# Side-chain choices in an antibody against an ArsR family transcriptional regulator

Target, an ArsR family transcriptional regulator: MDRQTAEQLAKLLKAVADPARLQLLALINSSPGKSACACDLTQPLGLSQPTVSHHLKVLKEAGIVDREQRGTWAWFSINQSRLQQIAQALA

Starting antibody Fv: VH: QVQLQESGPGLVKPSQTLSLTCSFSGFSSTSSLPTFGWIRQPSGKGLEWLAHIFHNDEKDYNPSLKSRLTISKDTSKNQVSLKITSVTAADTAVYFCARAWGHNGVLQSWGQGTLVTVSS VL: DIQMTQSTSSLSASVGDRVTITCRASQSIDNILNWYQQKPGKAVKLLIYWAKNLQSGVPSRFSGSGSGTDYTLTISSLQQEDFATYFCQQAYDESWTFGQGTKLEIK

Folding the sequences together gives this model.
């Protein structure tokens, strides 16, 4: 594994290395169509909206989730190729 | 599983308020995120979305009818209600209650519908 | 409001036929489109959600496709029980609007 690949992978691993962010990913992945409204992610996790928004921003900036505005609501889905990068590197 | 049953007055006179109730059951846990919607169908016509109420009590209404519609939920009674004020013959329809999951907009479960006729 | 148009109000077909029902949105809805089946005297039934996903318990002869503004429901080999009215519905925005419906009749 070259240095540039290791740096990119380390950035991805740091972004998922948080209990709340792992819970968010699991909840999005189990949602119908593997996509969830940010407004639906607070109650199942017992987290405030600012806390959920912070963690989603961290995941989005790392490219692990994609954000889409649908009307008044922001929707998040998992970038499956990023998840596959993490899984393959750790196999 | 999830069961929905509409209840309504059958017959309503013009200018009165139409009140509808949907009784629901079969939800299994506090992690359930039910959203309830009301849809109507005039005889021989298509489906018209009226309103929905999210698990967090936020609501959306059909803009063309919004001034006449009120949706509410009573979780202690497992009921969702819709009121339509100042009814006319154009409000004659079968009224359906349906359920979606959170904000996903997928109406997975529907009641059988209840006919409401507006007639003098 | 996003308008949903089903340009064919009624369609005649025979058992065994491949049938395609179309739905057009007035703007891109990014696959947030659902298909429903309605038979007289029965509850409305979800078939396809988010353009392509088959609802649990729906026969595999039903499929959905499309993107952007143009979507289709396909029945690969029509059965007697498939004669019904089919509706599309978008949920991209706050107004969960339906198409006018396409009635599938025996030829």
């Amino acid at each position: 594994m070259d240095r540039q690949t290791a740096e990119q992978l380390a950035k991805l691993l740091k972004a998922v290395a948080d209990p709340a962010r792992l819970q968010l990913l699991a909840l999005i992945n189990s949602s119908p169509g593997k996509s969830a409204c940010a407004c639906d992610l607070t109650q199942p996790l017992g987290l405030s909206q600012p806390t959920v928004s912070h963690h989603l921003k961290v995941l989005k900036e790392a490219g692990i989730v994609d954000r889409e505005q649908r009307g008044t609501w922001a929707w998040f889905s998992i970038n499956q190729s990023r998840l596959q990068q993490i899984a393959q590197a750790l196999a | 599983q999830v069961q929905l049953q509409e209840s309504g007055p059958g017959l309503v006179k013009p200018s009165q308020t139409l009140s509808l109730t949907c009784s629901f059951s079969g939800f299994s846990s506090t992690s359930s995120l039910p959203t309830f919607g009301w849809i109507r169908q005039p005889s021989g016509k298509g489906l018209e979305w009226l309103a929905h109420i999210f698990h967090n009590d936020e609501k959306d209404y059909n803009p063309s009818l919004k001034s006449r519609l009120t949706i509410s939920k009573d979780t202690s009674k497992n009921q969702v209600s819709l009121k339509i004020t100042s009814v006319t013959a154009a409000d004659t329809a079968v009224y359906f209650c349906a359920r979606a999951w959170g904000h996903n907009g997928v109406l997975q479960s529907w009641g059988q519908g209840t006919l409401v006729t507006v007639s003098s | 409001d996003i308008q949903m148009t089903q340009s064919t109000s009624s369609l005649s077909a025979s058992v065994g036929d491949r049938v395609t029902i179309t739905c057009r949105a007035s703007q891109s809805i990014d696959n947030i489109l659902n298909w429903y089946q309605q038979k007289p005297g029965k509850a409305v039934k979800l078939l396809i959600y988010w353009a392509k996903n088959l609802q649990s318990g729906v026969p595999s002869r039903f499929s959905g496709s499309g993107s952007g503004t143009d979507y289709t429901l396909t029945i690969s080999s029509l059965q007697q029980e498939d004669f019904a009215t089919y509706f599309c519905q978008q949920a991209y925005d706050e107004s969960w609007t339906f198409g006018q419906g396409t009635k599938l009749e025996i030829k």

HC and LC mark the antibody's heavy and light chains, each numbered sequentially rather than by an antibody scheme. All structures and outcomes here come from computation, not from experiment.

The site spans target helices (including Leu27 and Cys39 to Leu45), strands (Arg70, Trp75) and loops (Pro32, Gly33, Gly71). At the start, HC Leu33, His55 and His103 gather around target Asp40, while the LC rests against target Pro32, Arg70 and Trp75. Each step edits the parent sequence, meaning the best design so far.

## 1. HC S31Y

This CDR-H1 edit is predicted to strengthen binding. HC Ser31 has no stable contact, whereas tyrosine reaches target Leu27, probably covering nonpolar surface that serine is too short to touch. Although HC His103 loses contact with target Cys37, the edit enters the parent sequence.

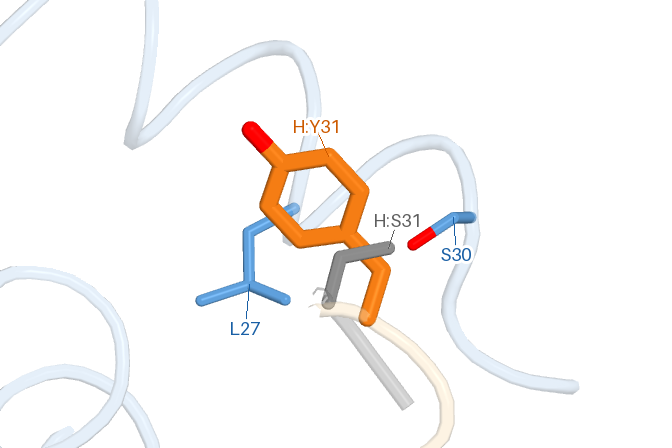
HC S31Y near target Leu27 and Ser30, with the old binder laid onto the new pose (old side chain gray, new orange, target blue). In every panel, a dashed line is a polar contact in that particular model; the text counts only contacts that most of the models share.

## 2. HC H55Y

Tyrosine at this CDR-H2 position is predicted to be helpful. Like histidine, it lies against target Asp40 and hydrogen-bonds to it, but the larger ring also meets Pro44. Elsewhere, HC Tyr31 gains target Ala26 and Leu45, and LC Tyr49 gains target Gly33. The edit is carried forward.

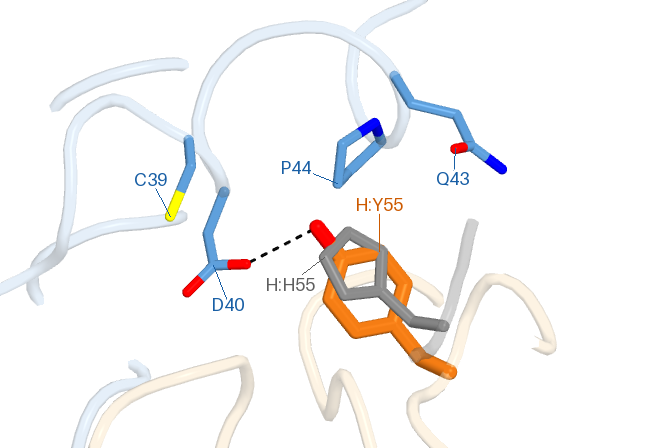
HC H55Y with target Cys39, Asp40, Gln43 and Pro44.

## 3. HC Y31S

Returning to serine is predicted to weaken binding greatly. Contacts with target Ala26, Leu27 and Leu45 shrink to a graze of Leu27. HC Leu33 and Trp101 also lose target Leu27, suggesting that the ring helps seat its neighbours. The parent sequence keeps tyrosine.

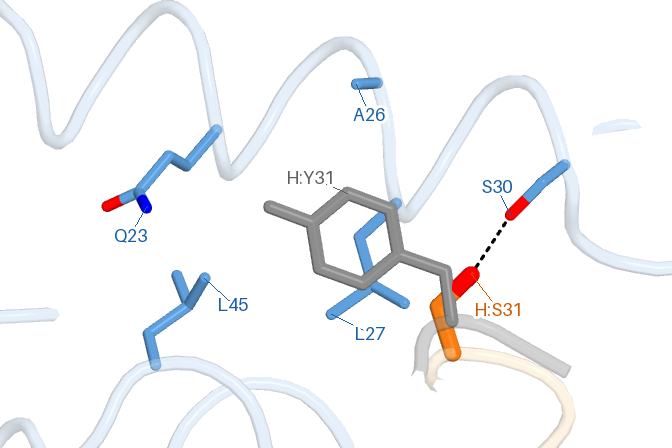
HC Y31S with target Gln23, Ala26, Leu27, Ser30 and Leu45.

## 4. HC Y31E

Glutamate here is predicted to be very harmful and is not kept. It finds no lasting contact, and HC Leu33 shifts from target Leu27 to Asp40. A carboxylate is costly to remove from water, so it probably suits the nonpolar patch poorly.

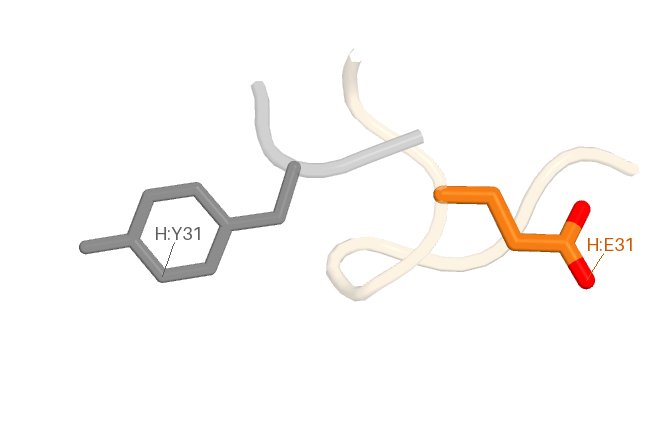
HC Y31E, with the old binder laid onto the new pose and no target residue close enough to draw.

## 5. HC Y55M

This edit is predicted to weaken binding sharply. Methionine only brushes target Gln43, giving up the hydrogen bond to Asp40 and the packing against Asp40 and Pro44. A flexible chain with no donor group apparently cannot replace tyrosine, which stays.

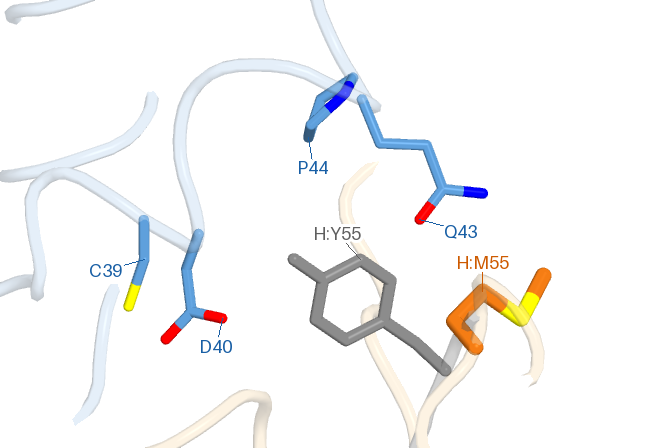
HC Y55M with target Cys39, Asp40, Gln43 and Pro44.

## 6. HC G102R

Arginine at this CDR-H3 position is predicted to be very harmful. HC Gly102 sits just within reach of target Asp40, but the variant yields no reliable pose, so its contacts cannot be read. The loop may need glycine's small size or backbone freedom, and the parent sequence is unchanged.

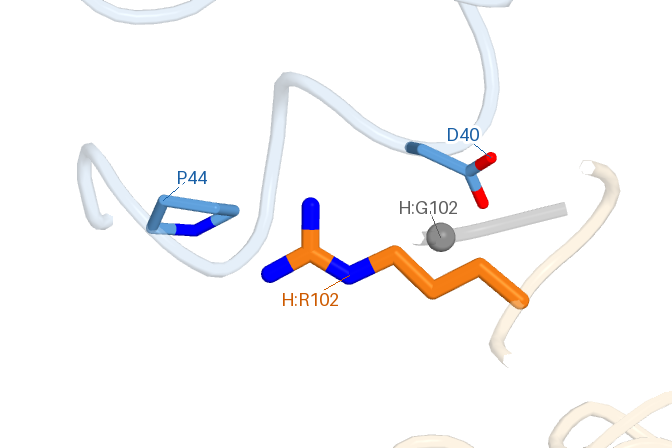
HC G102R with target Asp40 and Pro44.

## 7. HC L33I

Swapping this CDR-H1 leucine for its isomer is predicted to weaken binding. Leucine touches target Leu27 and Pro44; isoleucine meets Asp40 instead, and HC Trp101 loses target Leu27, Ser30 and Ala36. Branching nearer the backbone probably alters the fit. Leucine stays.

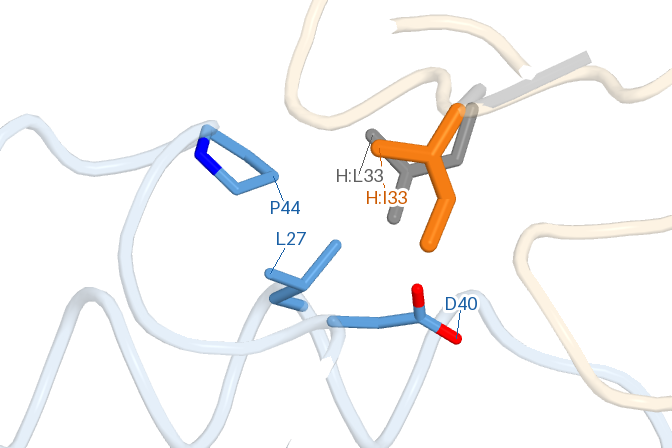
HC L33I with target Leu27, Asp40 and Pro44.

## 8. LC D30S

This CDR-L1 edit is predicted to be harmful and is dropped. LC Asp30 hydrogen-bonds to the backbone of target Gly71, whereas serine only skims Glu68. The shorter side chain probably cannot span the gap to that loop.

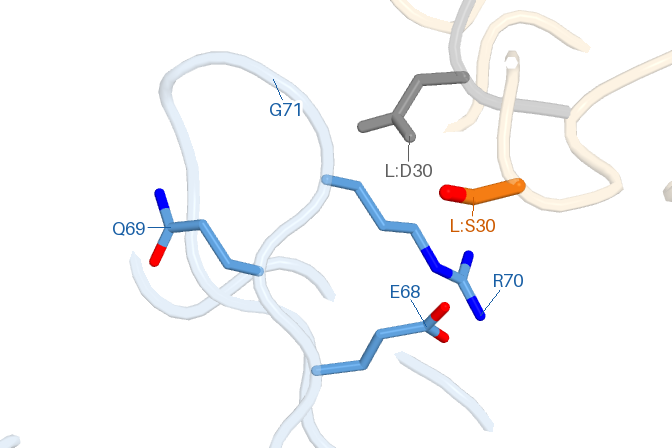
LC D30S with target Glu68, Gln69, Arg70 and Gly71.

## 9. HC H103V

Valine at this CDR-H3 position is predicted to weaken binding greatly. The backbone hydrogen bond to target Asp40 survives, but the side-chain bond disappears, and packing moves from target Cys39 to Cys37. A nonpolar group likely serves the carboxylate poorly, and histidine is retained.

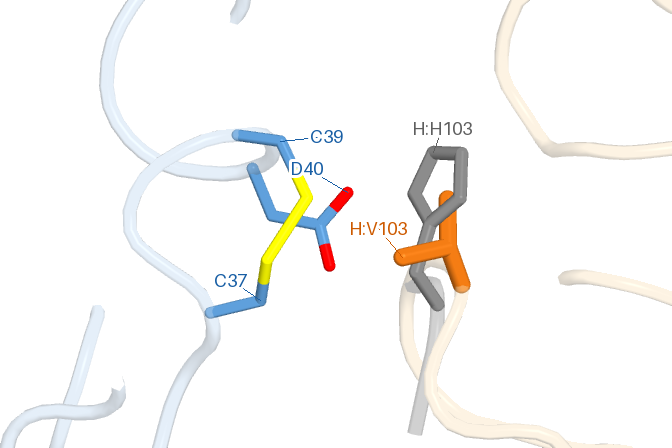
HC H103V with target Cys37, Cys39 and Asp40.

## 10. HC N104S

Serine at the next CDR-H3 position is predicted to strengthen binding. Asparagine leans on target Trp75, while serine touches Pro32. LC Tyr49 and Trp50 also gain target Pro32, and LC Tyr49 hydrogen-bonds to the backbone of target Gly33. The smaller residue may let this target loop settle closer. It joins the parent sequence.

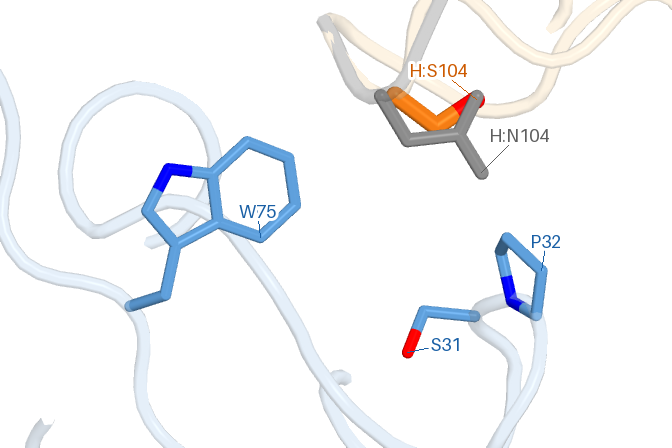
HC N104S with target Ser31, Pro32 and Trp75.

## 11. HC Y31F

Phenylalanine is predicted to be harmless, leaving binding about the same. It covers target Ala26, Leu27 and Leu45 just as tyrosine does, which suggests that the ring matters more than the hydroxyl. The parent sequence keeps tyrosine.

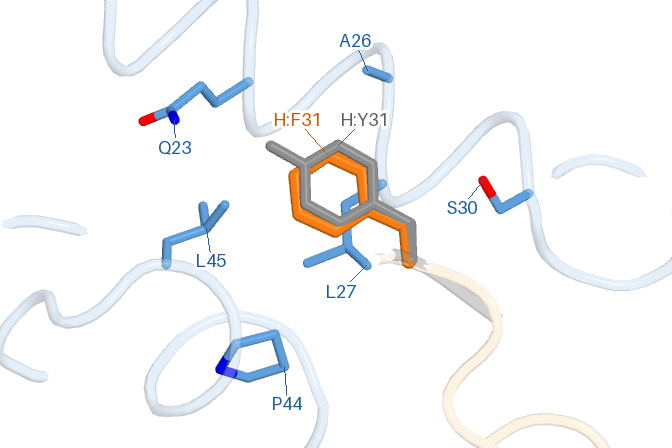
HC Y31F with target residues including Ala26, Leu27 and Leu45.

## 12. HC L33A

Trimming leucine to alanine is predicted to be very harmful. The methyl group hardly reaches target Leu27 and Pro44, probably leaving a gap. HC Tyr31 loses target Ala26 and gains a hydrogen bond to Gln23, which evidently does not compensate. The edit is set aside.

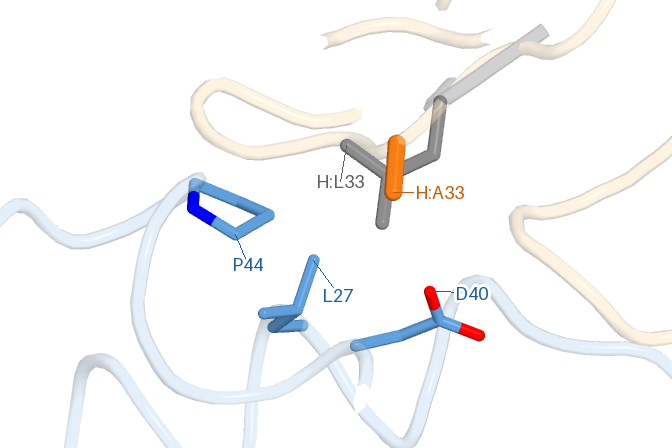
HC L33A with target Leu27, Asp40 and Pro44.

## 13. HC H103R

Arginine here is predicted to weaken binding. It preserves the packing against target Cys39 and Asp40 and the backbone hydrogen bond, but loses histidine's side-chain bond to Asp40. Opposite charge seems insufficient without suitable geometry, and histidine stays.

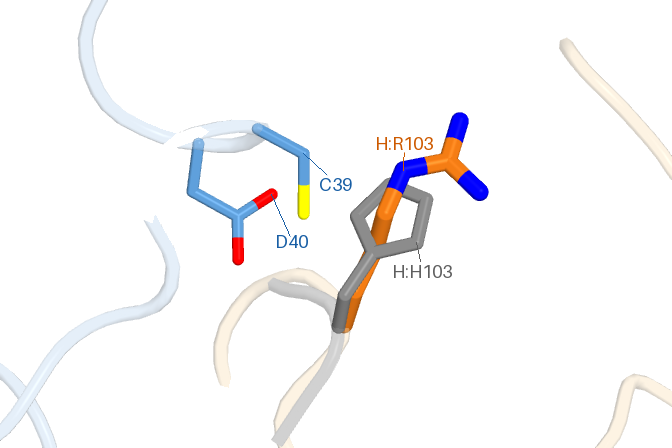
HC H103R with target Cys39 and Asp40.

## 14. HC N56S

This CDR-H2 edit is predicted to be neutral. Asparagine and serine both make only glancing contact with target Gln43, so there seems little to gain or lose. The parent sequence stands.

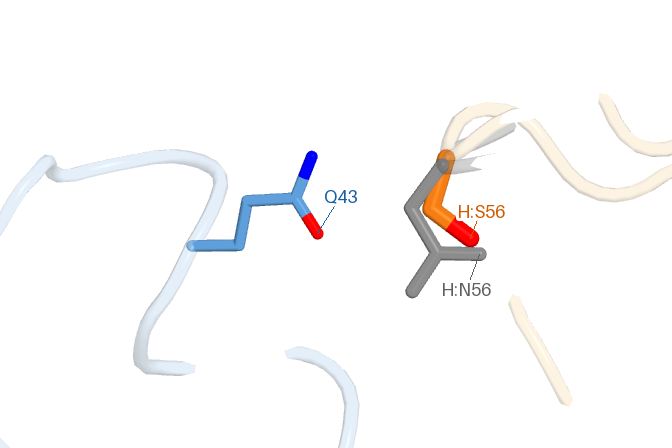
HC N56S with target Gln43.

## 15. HC Y55G

Removing this side chain is predicted to weaken binding severely. Glycine makes a backbone hydrogen bond to target Gln43 but loses Asp40 and Pro44. As with methionine, HC Tyr31 loses target Leu45 and HC Trp101 loses target Leu27, so the ring may brace the wider interface. Tyrosine remains.

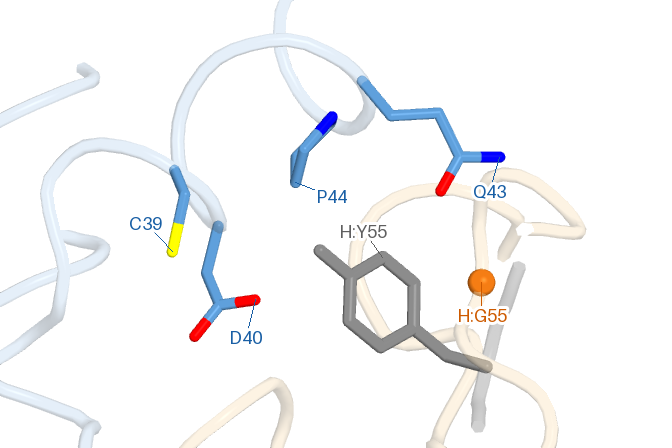
HC Y55G with target Cys39, Asp40, Gln43 and Pro44.

## 16. HC H103A

Alanine is predicted to be very harmful here and is not adopted. Of histidine's contacts, only the backbone hydrogen bond to target Asp40 remains. Every residue tried at this position makes that bond, so histidine's advantage probably lies in combining packing with a side-chain hydrogen bond.

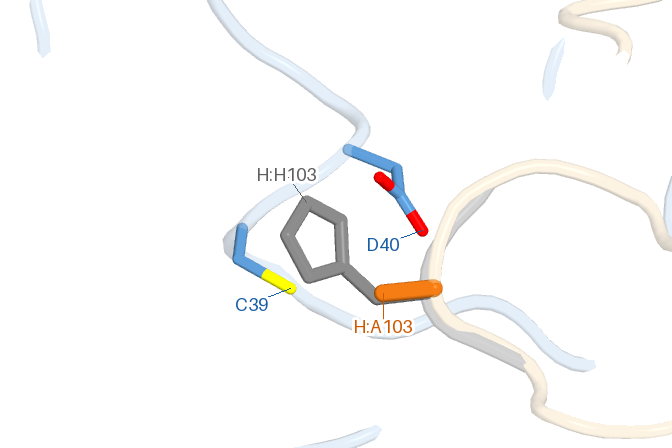
HC H103A with target Cys39 and Asp40.

## 17. HC Y31M

This edit is predicted to weaken binding. Although nonpolar, methionine holds none of tyrosine's contacts with target Ala26, Leu27 and Leu45. The patch seems to prefer a flat, rigid ring to a flexible chain, and the parent sequence keeps tyrosine.

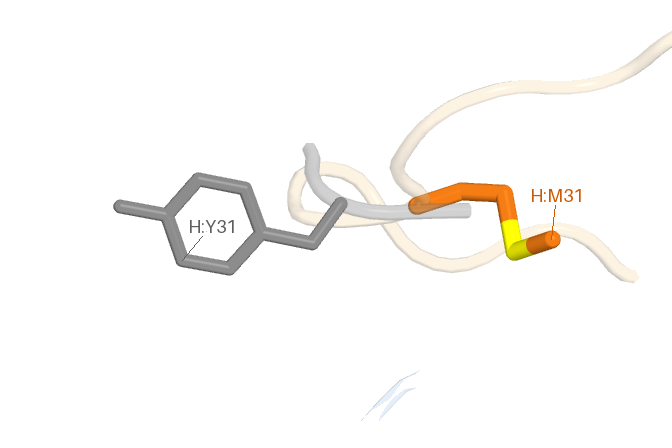
HC Y31M, with the old binder laid onto the new pose and no target residue near enough to show.

## 18. HC S104I

Isoleucine is predicted to be very harmful. It keeps serine's contact with target Pro32 and adds Trp75, so the contacts alone do not explain the result. Since asparagine also fares worse than serine, space may be tight. Serine stays.

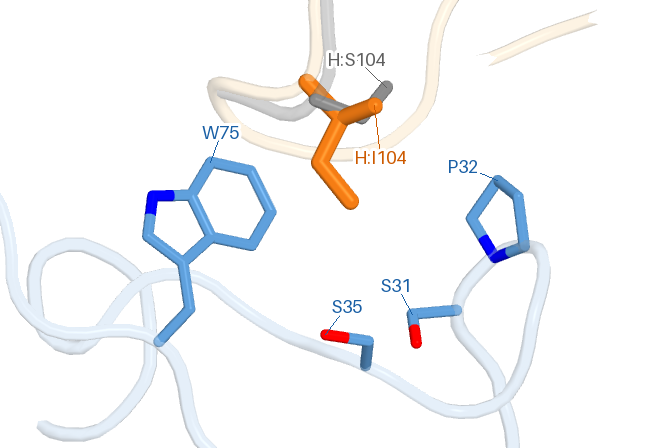
HC S104I with target Ser31, Pro32, Ser35 and Trp75.

## What this target wants from a binder

The best design comes from step 10 and carries HC S31Y, H55Y and N104S. It is predicted to bind far more strongly than the start, with moderate confidence in the modelled interface.

Final sequence: VH: QVQLQESGPGLVKPSQTLSLTCSFSGFSSTYSLPTFGWIRQPSGKGLEWLAHIFYNDEKDYNPSLKSRLTISKDTSKNQVSLKITSVTAADTAVYFCARAWGHSGVLQSWGQGTLVTVSS VL: DIQMTQSTSSLSASVGDRVTITCRASQSIDNILNWYQQKPGKAVKLLIYWAKNLQSGVPSRFSGSGSGTDYTLTISSLQQEDFATYFCQQAYDESWTFGQGTKLEIK

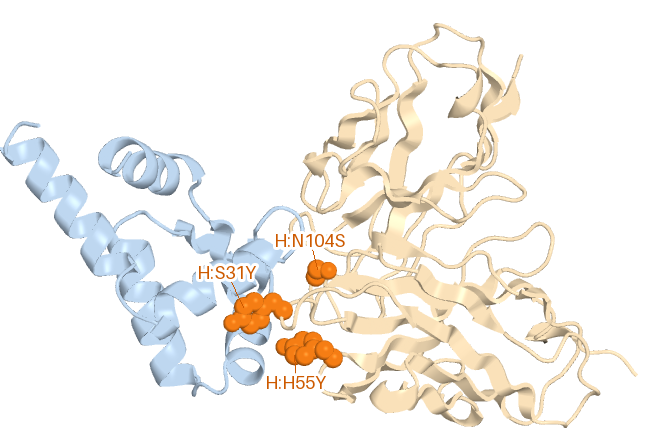
The final complex, with the target pale blue, the binder pale orange and side chains that differ from the start as orange spheres.

Around target Asp40, the predictions favor rings that both pack and hydrogen-bond: tyrosine at HC 55 and histidine at HC 103. On the nonpolar surface of target Ala26, Leu27, Pro44 and Leu45, they favor tyrosine or phenylalanine at HC 31 and leucine at HC 33. They also prefer glycine at HC 102, serine at HC 104, and aspartate at LC 30 facing the backbone of target Gly71. HC Trp101, LC Tyr49 and LC Trp50 surround target Pro32 in the model, though no edit tests them.

The predictions disfavor bulk at HC 102 and 104, shortening or rebranching HC Leu33, and non-aromatic replacements at HC 31, 55 and 103, even when charge or hydrophobicity looks suitable.